# Designing a minibinder against a NifU-type protein

The surface this binder covers is a mostly helical patch, edged by loops, on a NifU N-terminal domain-containing protein from *Fundidesulfovibrio*. Every structure and outcome here is a computer prediction, and none has been tested at the bench.

Target sequence: MSTRVKDSFAQLIRPVDNFNAEGVHGCTTCKKAITLQLRIVDEKVEEAGGKAEGCFYSRQCLAALISMIKGMSIYDLYPMTNADLRPHLAVVKDDYDCDVFTIGALKLALRDYEKKMAA

Starting binder, 66 residues: MSRRRRRFLRRLPELKRLWRRAARGENIDEAELRRLKRNFPRLYEVVVKYRNKGKNHEFRRRYRFP

In silico complex, binder last:
């Protein structure tokens, strides 16, 4: 069977070459973590990607975030929350925290970027 | 350290201080906003965006820092 189409998340959720910001949130020992990677150039997100091992909802959340933030000024990233993410999700599952954890990965990526900029 | 790095590190604390207040619906002095617009127009745009969002009661109730 050669007619299967790659899911759309796979095109967005890809490793980022020469990333200068990375955030990992979730259970790394059980391989259920959400990883966000950014290459920030001239205070803008030039490229965004990462990896998510887990259910459809966590992959949807990460893909939506990646899609939203490409080309954005990093100053727009700092105040983002799951409330900003939710309108971009085709399916919202209120019982799950994957949207919050995805924003957590962004927050950690921004902290990583700050440390590298200060070094 | 590059000029770009120094500029970023100087601007970031101002952004963090003001956008949190704005998002919570707190008043921000108009003179402070004018100074921000003049000196840091990109940060001004973000602060105004979250001030507008923070006028909404539902947004304030649901807004959580990650």
């Amino acid at each position: 069977m050669s007619t299967r189409v790659k899911d759309s998340f796979a095109q967005l959720i890809r490793p980022v070459d020469n990333f200068n910001a990375e955030g990992v949130h979730g259970c790394t020992t059980c391989k259920k973590a959400i990883t966000l990677q950014l290459r920030i150039v001239d205070e803008k997100v030039e490229e965004a990607g990462g990896k998510a091992e887990g259910c459809f909802y966590s992959r949807q959340c990460l893909a939506a975030l990646i899609s939203m933030i490409k080309g954005m000024s990093i100053y727009d990233l700092y105040p983002m929350t799951n409330a900003d993410l939710r309108p971009h999700l085709a399916v919202v599952k209120d019982d799950y925290d994957c949207d919050v954890f995805t924003i957590g990965a962004l927050k950690l990526a921004l902290r990583d970027y700050e440390k590298k900029m200060a070094a | 350290m590059s000029r770009r790095r120094r500029r970023f590190l100087r601007r970031l604390p101002e952004l963090k201080r003001l956008w949190r207040r704005a998002a919570r619906g707190e008043n921000i002095d108009e003179a402070e906003l004018r100074r921000l617009k003049r000196n840091f127009p990109r940060l001004y745009e973000v602060v105004v965006k979250y001030r507008n969002k923070g006028k909404n009661h539902e947004f304030r109730r649901r807004y959580r820092f990650p």

Each round makes one or two changes to the incumbent, the best binder so far.

## Round 1

What does glutamate do in place of Leu9, which lies in the binder's first helix against the target's Ala118?

It is expected to reduce affinity, and the incumbent stays. No reliable pose emerges. Alanine's methyl group offers a charge nothing to pair with, which may explain the result.

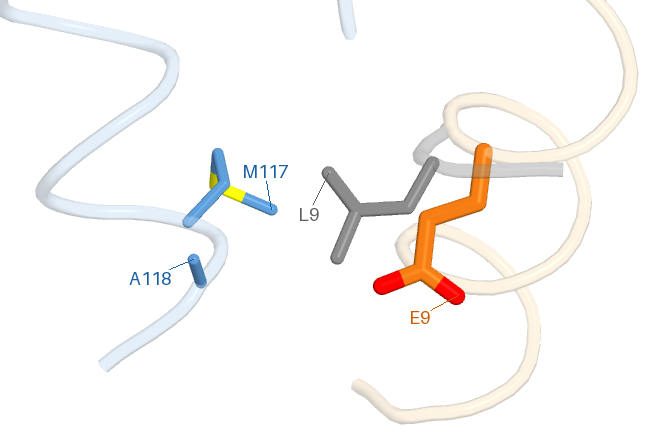
Glutamate in place of Leu9 near the target's Met117 and Ala118, with the old side chain gray, the new one orange and target residues blue. In every panel, a dashed line is a polar contact in that particular model; a bond that most other predictions lack is treated as absent in the text.

## Round 2

Binder Arg5, also in the first helix, rests on the target's Met117. How does glycine fare in its place?

The variant underperforms in silico and is dropped. Its position on the target is uncertain. Glycine has no side chain to cover the methionine and may also loosen the helix.

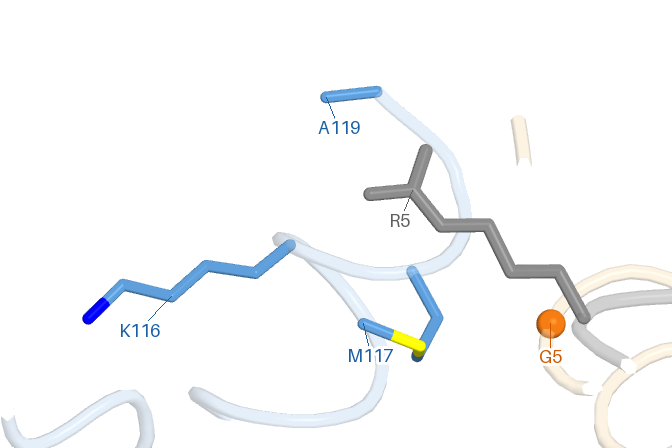
Glycine in place of Arg5, with the target's Lys116, Met117 and Ala119.

## Round 3

Binder Phe8 nestles among the target's Ile74, Tyr75, Tyr113 and Met117. Pro66, at the binder's tail, touches target Ile103 and Lys107 and hydrogen-bonds to the lysine through its backbone. What follows from arginine in place of Phe8 and tyrosine in place of Pro66?

The pair is predicted to destabilize the complex and is discarded. The model finds no convincing placement. A charge in the hydrophobic cluster is a plausible cause, though the two changes are not separated.

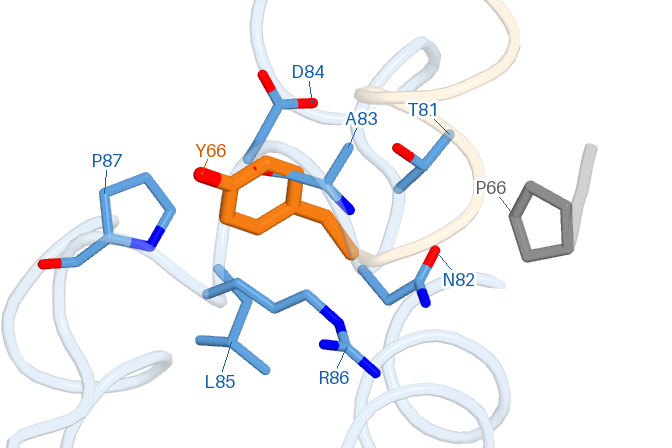
Tyrosine in place of Pro66, overlaid on the incumbent's pose, with target residues Thr81 through Pro87.

## Round 4

How does methionine in place of binder Phe8 suit that same cluster of Ile74, Tyr75, Tyr113 and Met117?

This design is predicted to bind worse, so phenylalanine stays. The pose is again unreliable. Methionine is hydrophobic but flexible, which suggests that the site prefers a broad, rigid ring.

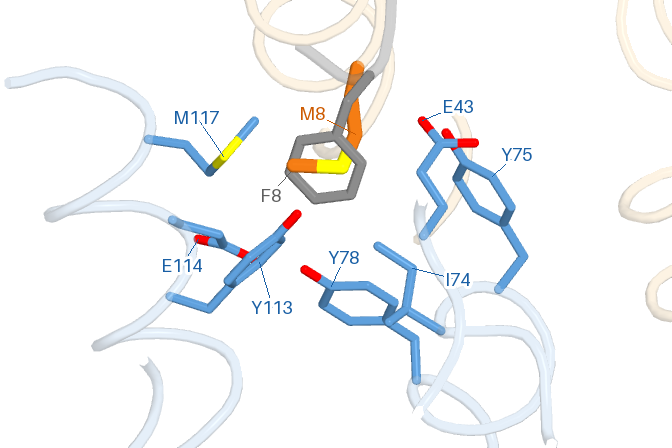
Methionine in place of Phe8, with target residues including Ile74, Tyr75, Tyr113 and Met117.

## Round 5

What about phenylalanine in place of binder Leu9, the residue on target Ala118?

Affinity is expected to fall, and leucine is retained. The variant cannot be docked with confidence. Since glutamate also underperforms here, the position probably calls for a nonpolar side chain of moderate size.

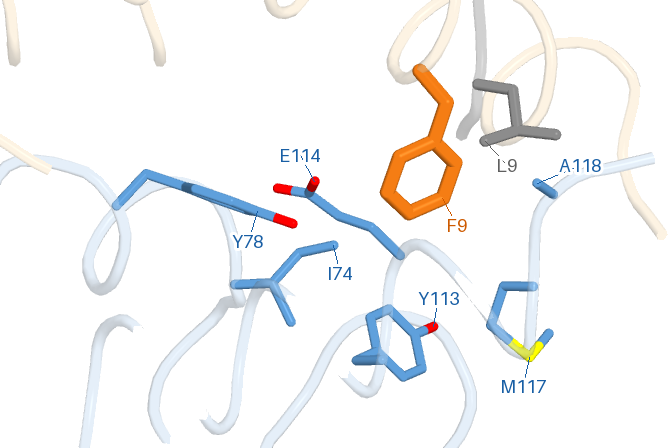
Phenylalanine in place of Leu9, with target residues including Glu114, Met117 and Ala118.

## Round 6

What is the effect of asparagine in place of Pro66, the binder's contact with target Ile103 and Lys107?

The two designs perform about equally in silico, and the incumbent remains. Asn66 still lies against Lys107 but loses the Ile103 contact and the backbone hydrogen bond. Those interactions seem to contribute little, perhaps because chain ends are mobile.

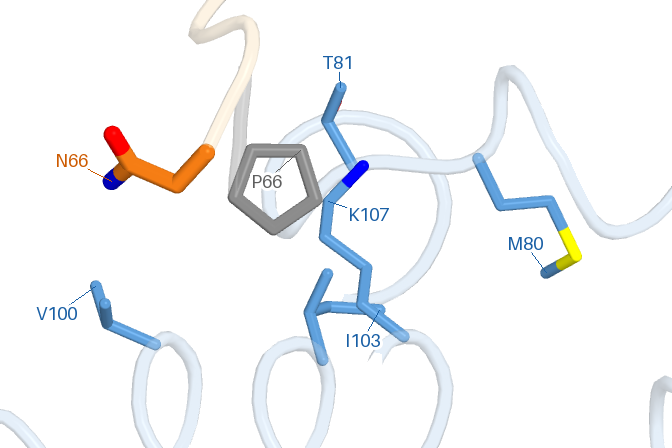
Asparagine in place of Pro66, with target residues including Ile103 and Lys107.

## Round 7

Val46, in the binder's third helix, meets the target's Tyr75, Asp76 and Pro79. What does isoleucine in its place do?

Predicted affinity is essentially unchanged, so valine stays. Ile46 keeps Tyr75 and Asp76 but leaves Pro79, and binder Tyr50 loses its hydrogen bond to target Asp84. The extra carbon is apparently tolerated without adding anything.

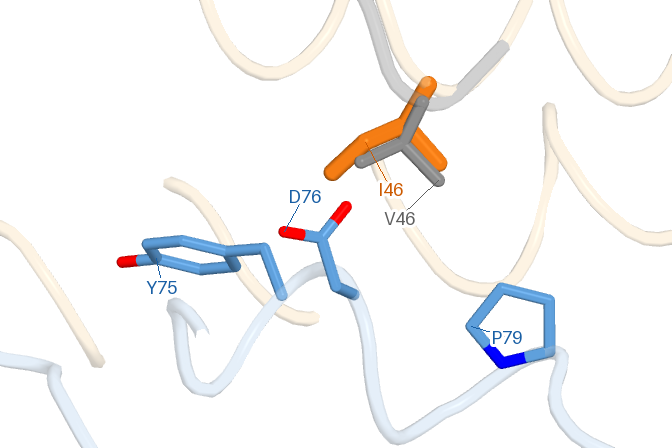
Isoleucine in place of Val46, with the target's Tyr75, Asp76 and Pro79.

## Round 8

Binder Arg4 forms a salt bridge with target Asp42, while Arg5 lies on Met117. What happens with tryptophan in place of Arg4 and valine in place of Arg5?

Together they are predicted to destabilize the complex, and neither is kept. No trustworthy pose results. Tryptophan cannot pair with the acid, and valine, like glycine, may be too short to cover Met117. Either could be responsible.

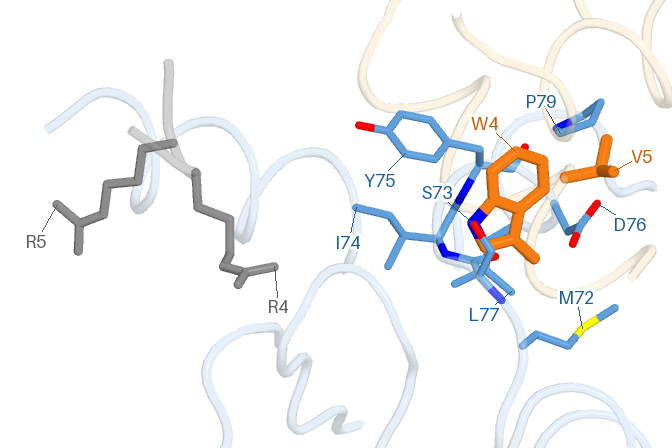
Tryptophan in place of Arg4 and valine in place of Arg5, overlaid on the incumbent's pose, with target residues including Ile74, Tyr75 and Asp76.

## Round 9

In the binder's first helix, Leu12 contacts target Tyr78 and Glu114. In its third, Tyr50 touches Pro79 and hydrogen-bonds to Asp84. How do lysine in place of Leu12 and tryptophan in place of Tyr50 fare?

They underperform in silico and are set aside. The binder's placement becomes doubtful. Lysine may cover the tyrosine ring poorly, and tryptophan is bulkier than tyrosine and lacks its hydroxyl, but their separate effects are unknown.

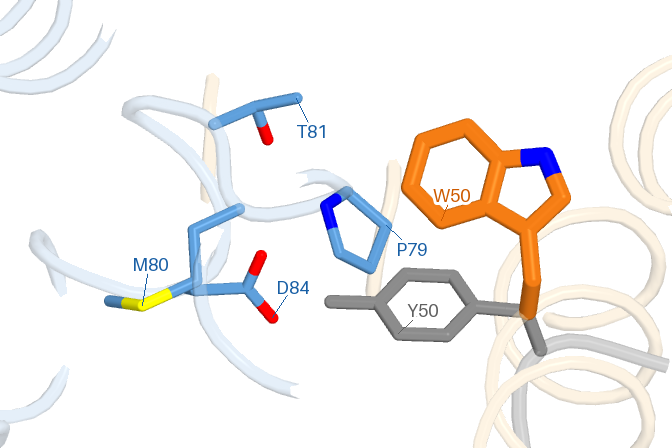
Tryptophan in place of Tyr50, overlaid on the incumbent's pose, with the target's Pro79, Met80, Thr81 and Asp84.

## Round 10

Binder Met1 only grazes the target's Ala118. What comes of glutamine in its place?

It is expected to enhance affinity greatly, and this design becomes the incumbent. Gln1 has no lasting contact with the target, but the whole binder shifts. Its Arg7 now meets target Glu43, Phe40 meets Tyr75, and Pro41 meets Asp76. Meanwhile binder Leu15 and Leu43 come off Tyr75, and Lys16 comes off Tyr78. The gain probably reflects the new pose, although the contacts do not explain why glutamine prompts it.

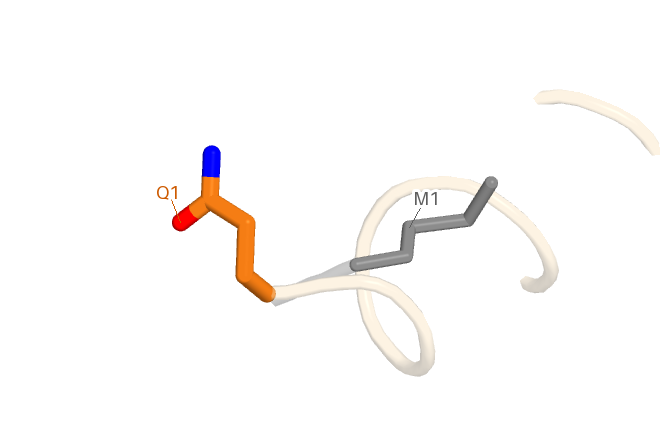
Glutamine in place of Met1, with the old binder overlaid on the variant's pose and no target residue near enough to draw.

## Round 11

Binder Arg4 leans on target Asp42 and forms a salt bridge with it, whereas Arg51, in the third helix, has no regular target contact. What does serine in place of each do?

The variant is predicted to bind better, and both changes carry forward. Ser4 only brushes Asp42 and Glu43, Ser51 stays clear of the target, and binder Leu9 gains a contact with target Met117. The salt bridge appears dispensable. The first helix may now sit more snugly, but neither serine can be credited alone.

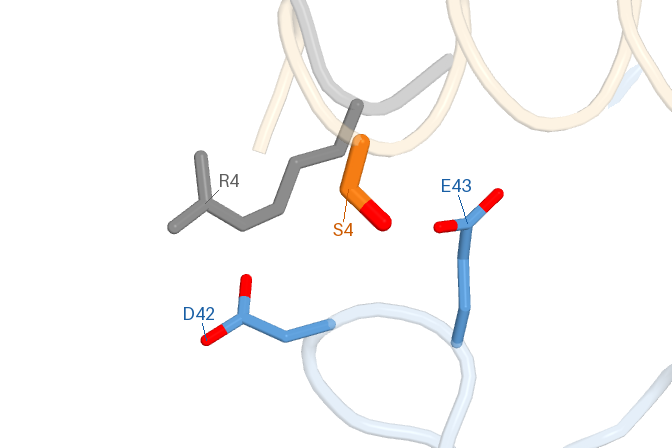
Serine in place of Arg4, with the target's Asp42 and Glu43.

## Round 12

Arg42, in the binder's third helix, now lies against target Asp76 and Pro79, with a backbone hydrogen bond to Asp76 and a salt bridge to Asp84. How does isoleucine in its place compare?

Predicted binding is about the same, and arginine stays. The pose shifts, bringing binder Ile42, Leu15 and Leu43 onto target Tyr75, to which binder Arg11 also hydrogen-bonds. Binder Phe40 leaves Tyr75 and Phe65 leaves Tyr78. New packing seems roughly to offset the lost interactions.

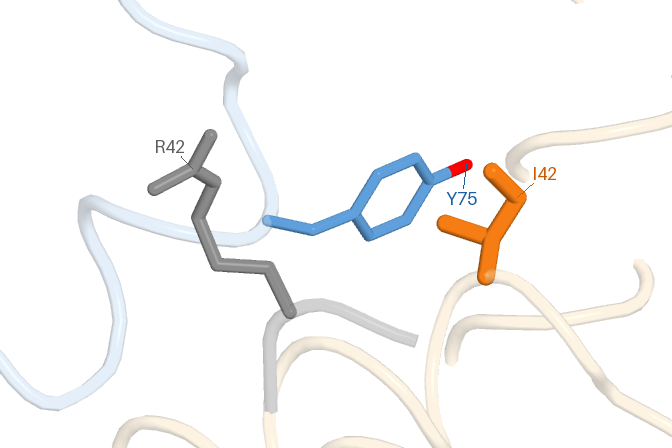
Isoleucine in place of Arg42, with the old binder overlaid on the variant's pose and the target's Tyr75 drawn.

## Round 13

Lys16, in the binder's first helix, forms a salt bridge with target Glu114. What does arginine in its place do?

It is expected to reduce affinity sharply and is rejected. No dependable pose is found. Both residues are positive, so the broader guanidinium group may simply fit poorly, though no contacts are available to confirm this.

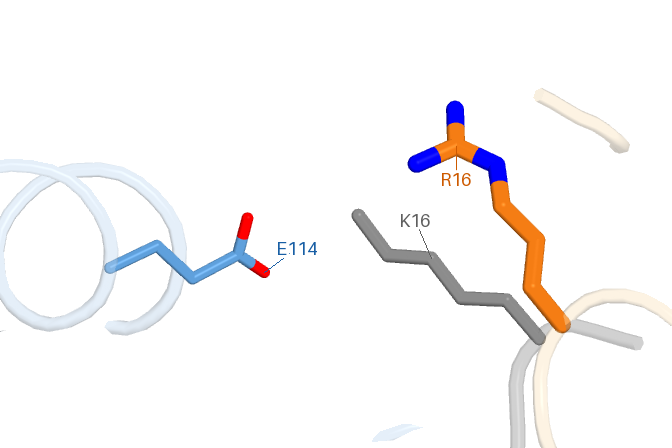
Arginine in place of Lys16, overlaid on the incumbent's pose, with the target's Glu114.

## Round 14

One residue earlier, binder Leu15 rests on target Tyr78. How does methionine perform in its place?

It outperforms leucine in silico and joins the incumbent. Met15 keeps Tyr78 and also reaches Tyr75. Its longer, unbranched side chain probably lets it span both rings, and sulfur generally sits well against aromatic groups.

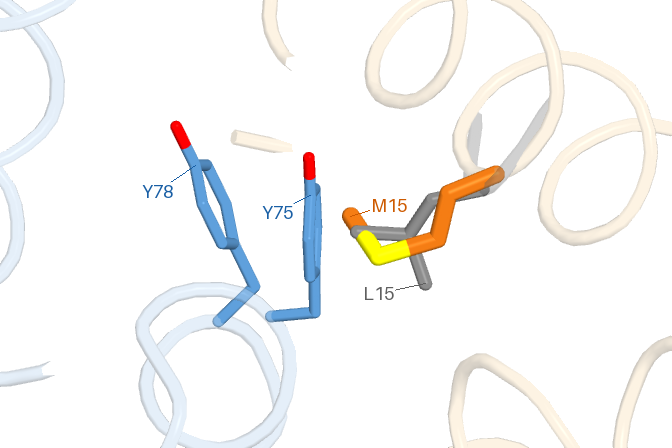
Methionine in place of Leu15, with the target's Tyr75 and Tyr78.

## Round 15

Binder Phe8 now touches target Ile74, Tyr75, Tyr113, Glu114 and Met117, while Arg42 lies on Asp76 and Pro79 and hydrogen-bonds to Asp76 through its backbone. What follows from serine in place of Phe8 and lysine in place of Arg42?

The pair is predicted to destabilize the complex severely, so the incumbent holds. Ser8 merely skims Glu43, Tyr113 and Met117. Lys42 loses the hydrogen bond but keeps the packing and forms a salt bridge with Asp84. Binder Leu12 gains Tyr75, while Arg5 loses Met117 and Arg7 loses Glu43. The missing ring is the likelier cause, given round 4, although this round does not isolate it.

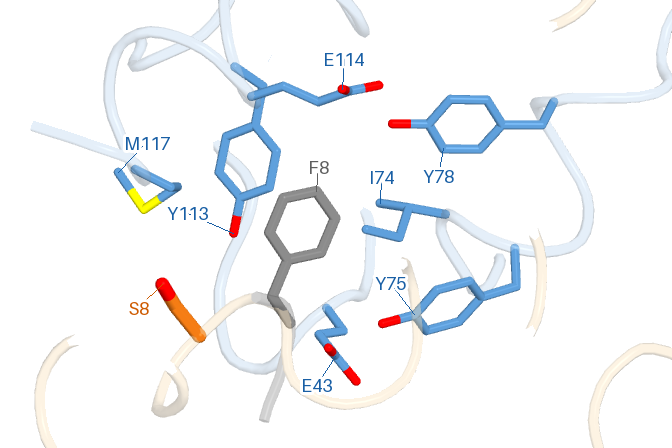
Serine in place of Phe8, with target residues including Ile74, Tyr75, Tyr113 and Met117.

## Round 16

Late in the binder's first helix, Trp19 covers target Tyr78 and Pro79, and Arg21 has no persistent target contact. What happens with arginine in place of Trp19 and lysine in place of Arg21?

The design is predicted to bind better, and both changes are adopted. Neither new residue holds a contact with the target. In the binder's tail, however, Phe65 gains target Pro79, and the backbone of Arg64 hydrogen-bonds to target Lys107. Removing the bulky tryptophan may let the tail settle, but a contribution from Lys21 cannot be excluded.

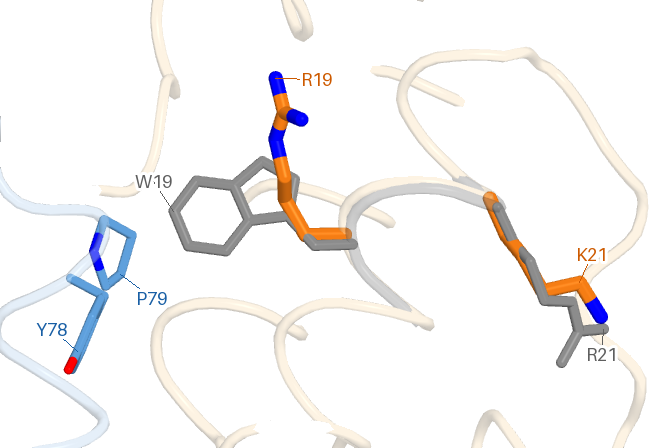
Arginine in place of Trp19 and lysine in place of Arg21, with the target's Tyr78 and Pro79.

## Round 17

Binder Ser4 lightly touches target Asp42 and Glu43, and Phe65 lies on Tyr78 and Pro79. How do threonine in place of Ser4 and methionine in place of Phe65 fare?

They are expected to reduce affinity and are not kept. Thr4 makes the same faint contacts as serine, but Met65 has no stable hold on the target. Binder Tyr63 also loses target Pro79 and Thr81, and Phe8 loses a backbone hydrogen bond to Glu43. This suggests that the ring at position 65 anchors the tail, though threonine may play a part.

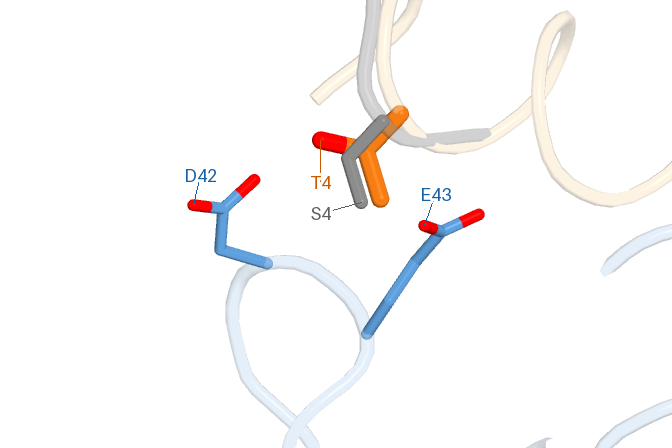
Threonine in place of Ser4, with the target's Asp42 and Glu43.

## The best design

The round 16 design is the best overall. It carries Gln1, Ser4, Met15, Arg19, Lys21 and Ser51, is predicted to bind far better than the starting binder, and has a confidently modelled interface.

Final binder: QSRSRRRFLRRLPEMKRLRRKAARGENIDEAELRRLKRNFPRLYEVVVKYSNKGKNHEFRRRYRFP

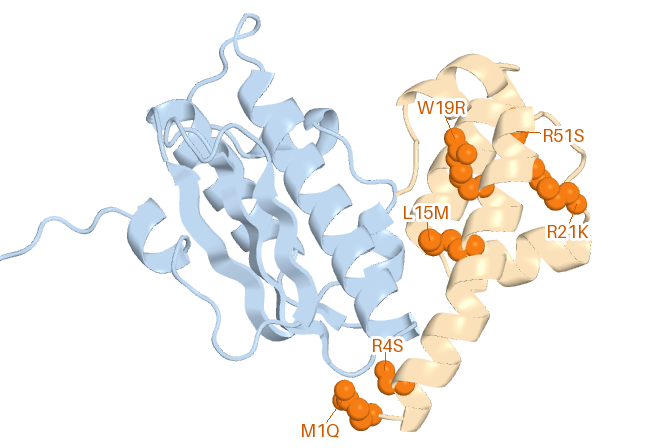
The final complex, with the target pale blue, the binder pale orange and side chains that differ from the start shown as orange spheres.

## What this target wants from a binder

The predictions favor a helix that lays hydrophobic side chains along the target's aromatic patch. Phenylalanine at binder position 8 sits among target Ile74, Tyr75, Tyr113 and Met117. Leu9 covers Met117 and Ala118, Leu12 rests on Tyr78, and methionine at position 15 spans Tyr75 and Tyr78.

Long, positive side chains line this core. Binder Arg5 lies on target Met117, Arg7 and Arg11 pair with the acidic Asp42–Glu43 loop, and Lys16 pairs with Glu114. The binder's Phe40, Pro41 and Arg42 cover Tyr75, Asp76 and Pro79, although isoleucine does about as well at position 42. In the tail, aromatic Tyr63 and Phe65 cover the target's Tyr78, Pro79 and Thr81.

The predictions argue against replacing Phe8, putting glutamate or phenylalanine at position 9, using glycine at position 5, or using arginine at position 16. Evidence from paired changes is less certain, but it favors keeping Leu12 and Phe65 and suggests that Arg4 and Trp19 can go. Because a change at position 1 moves the entire binder, the modelled results also favor checking the whole interface after every change.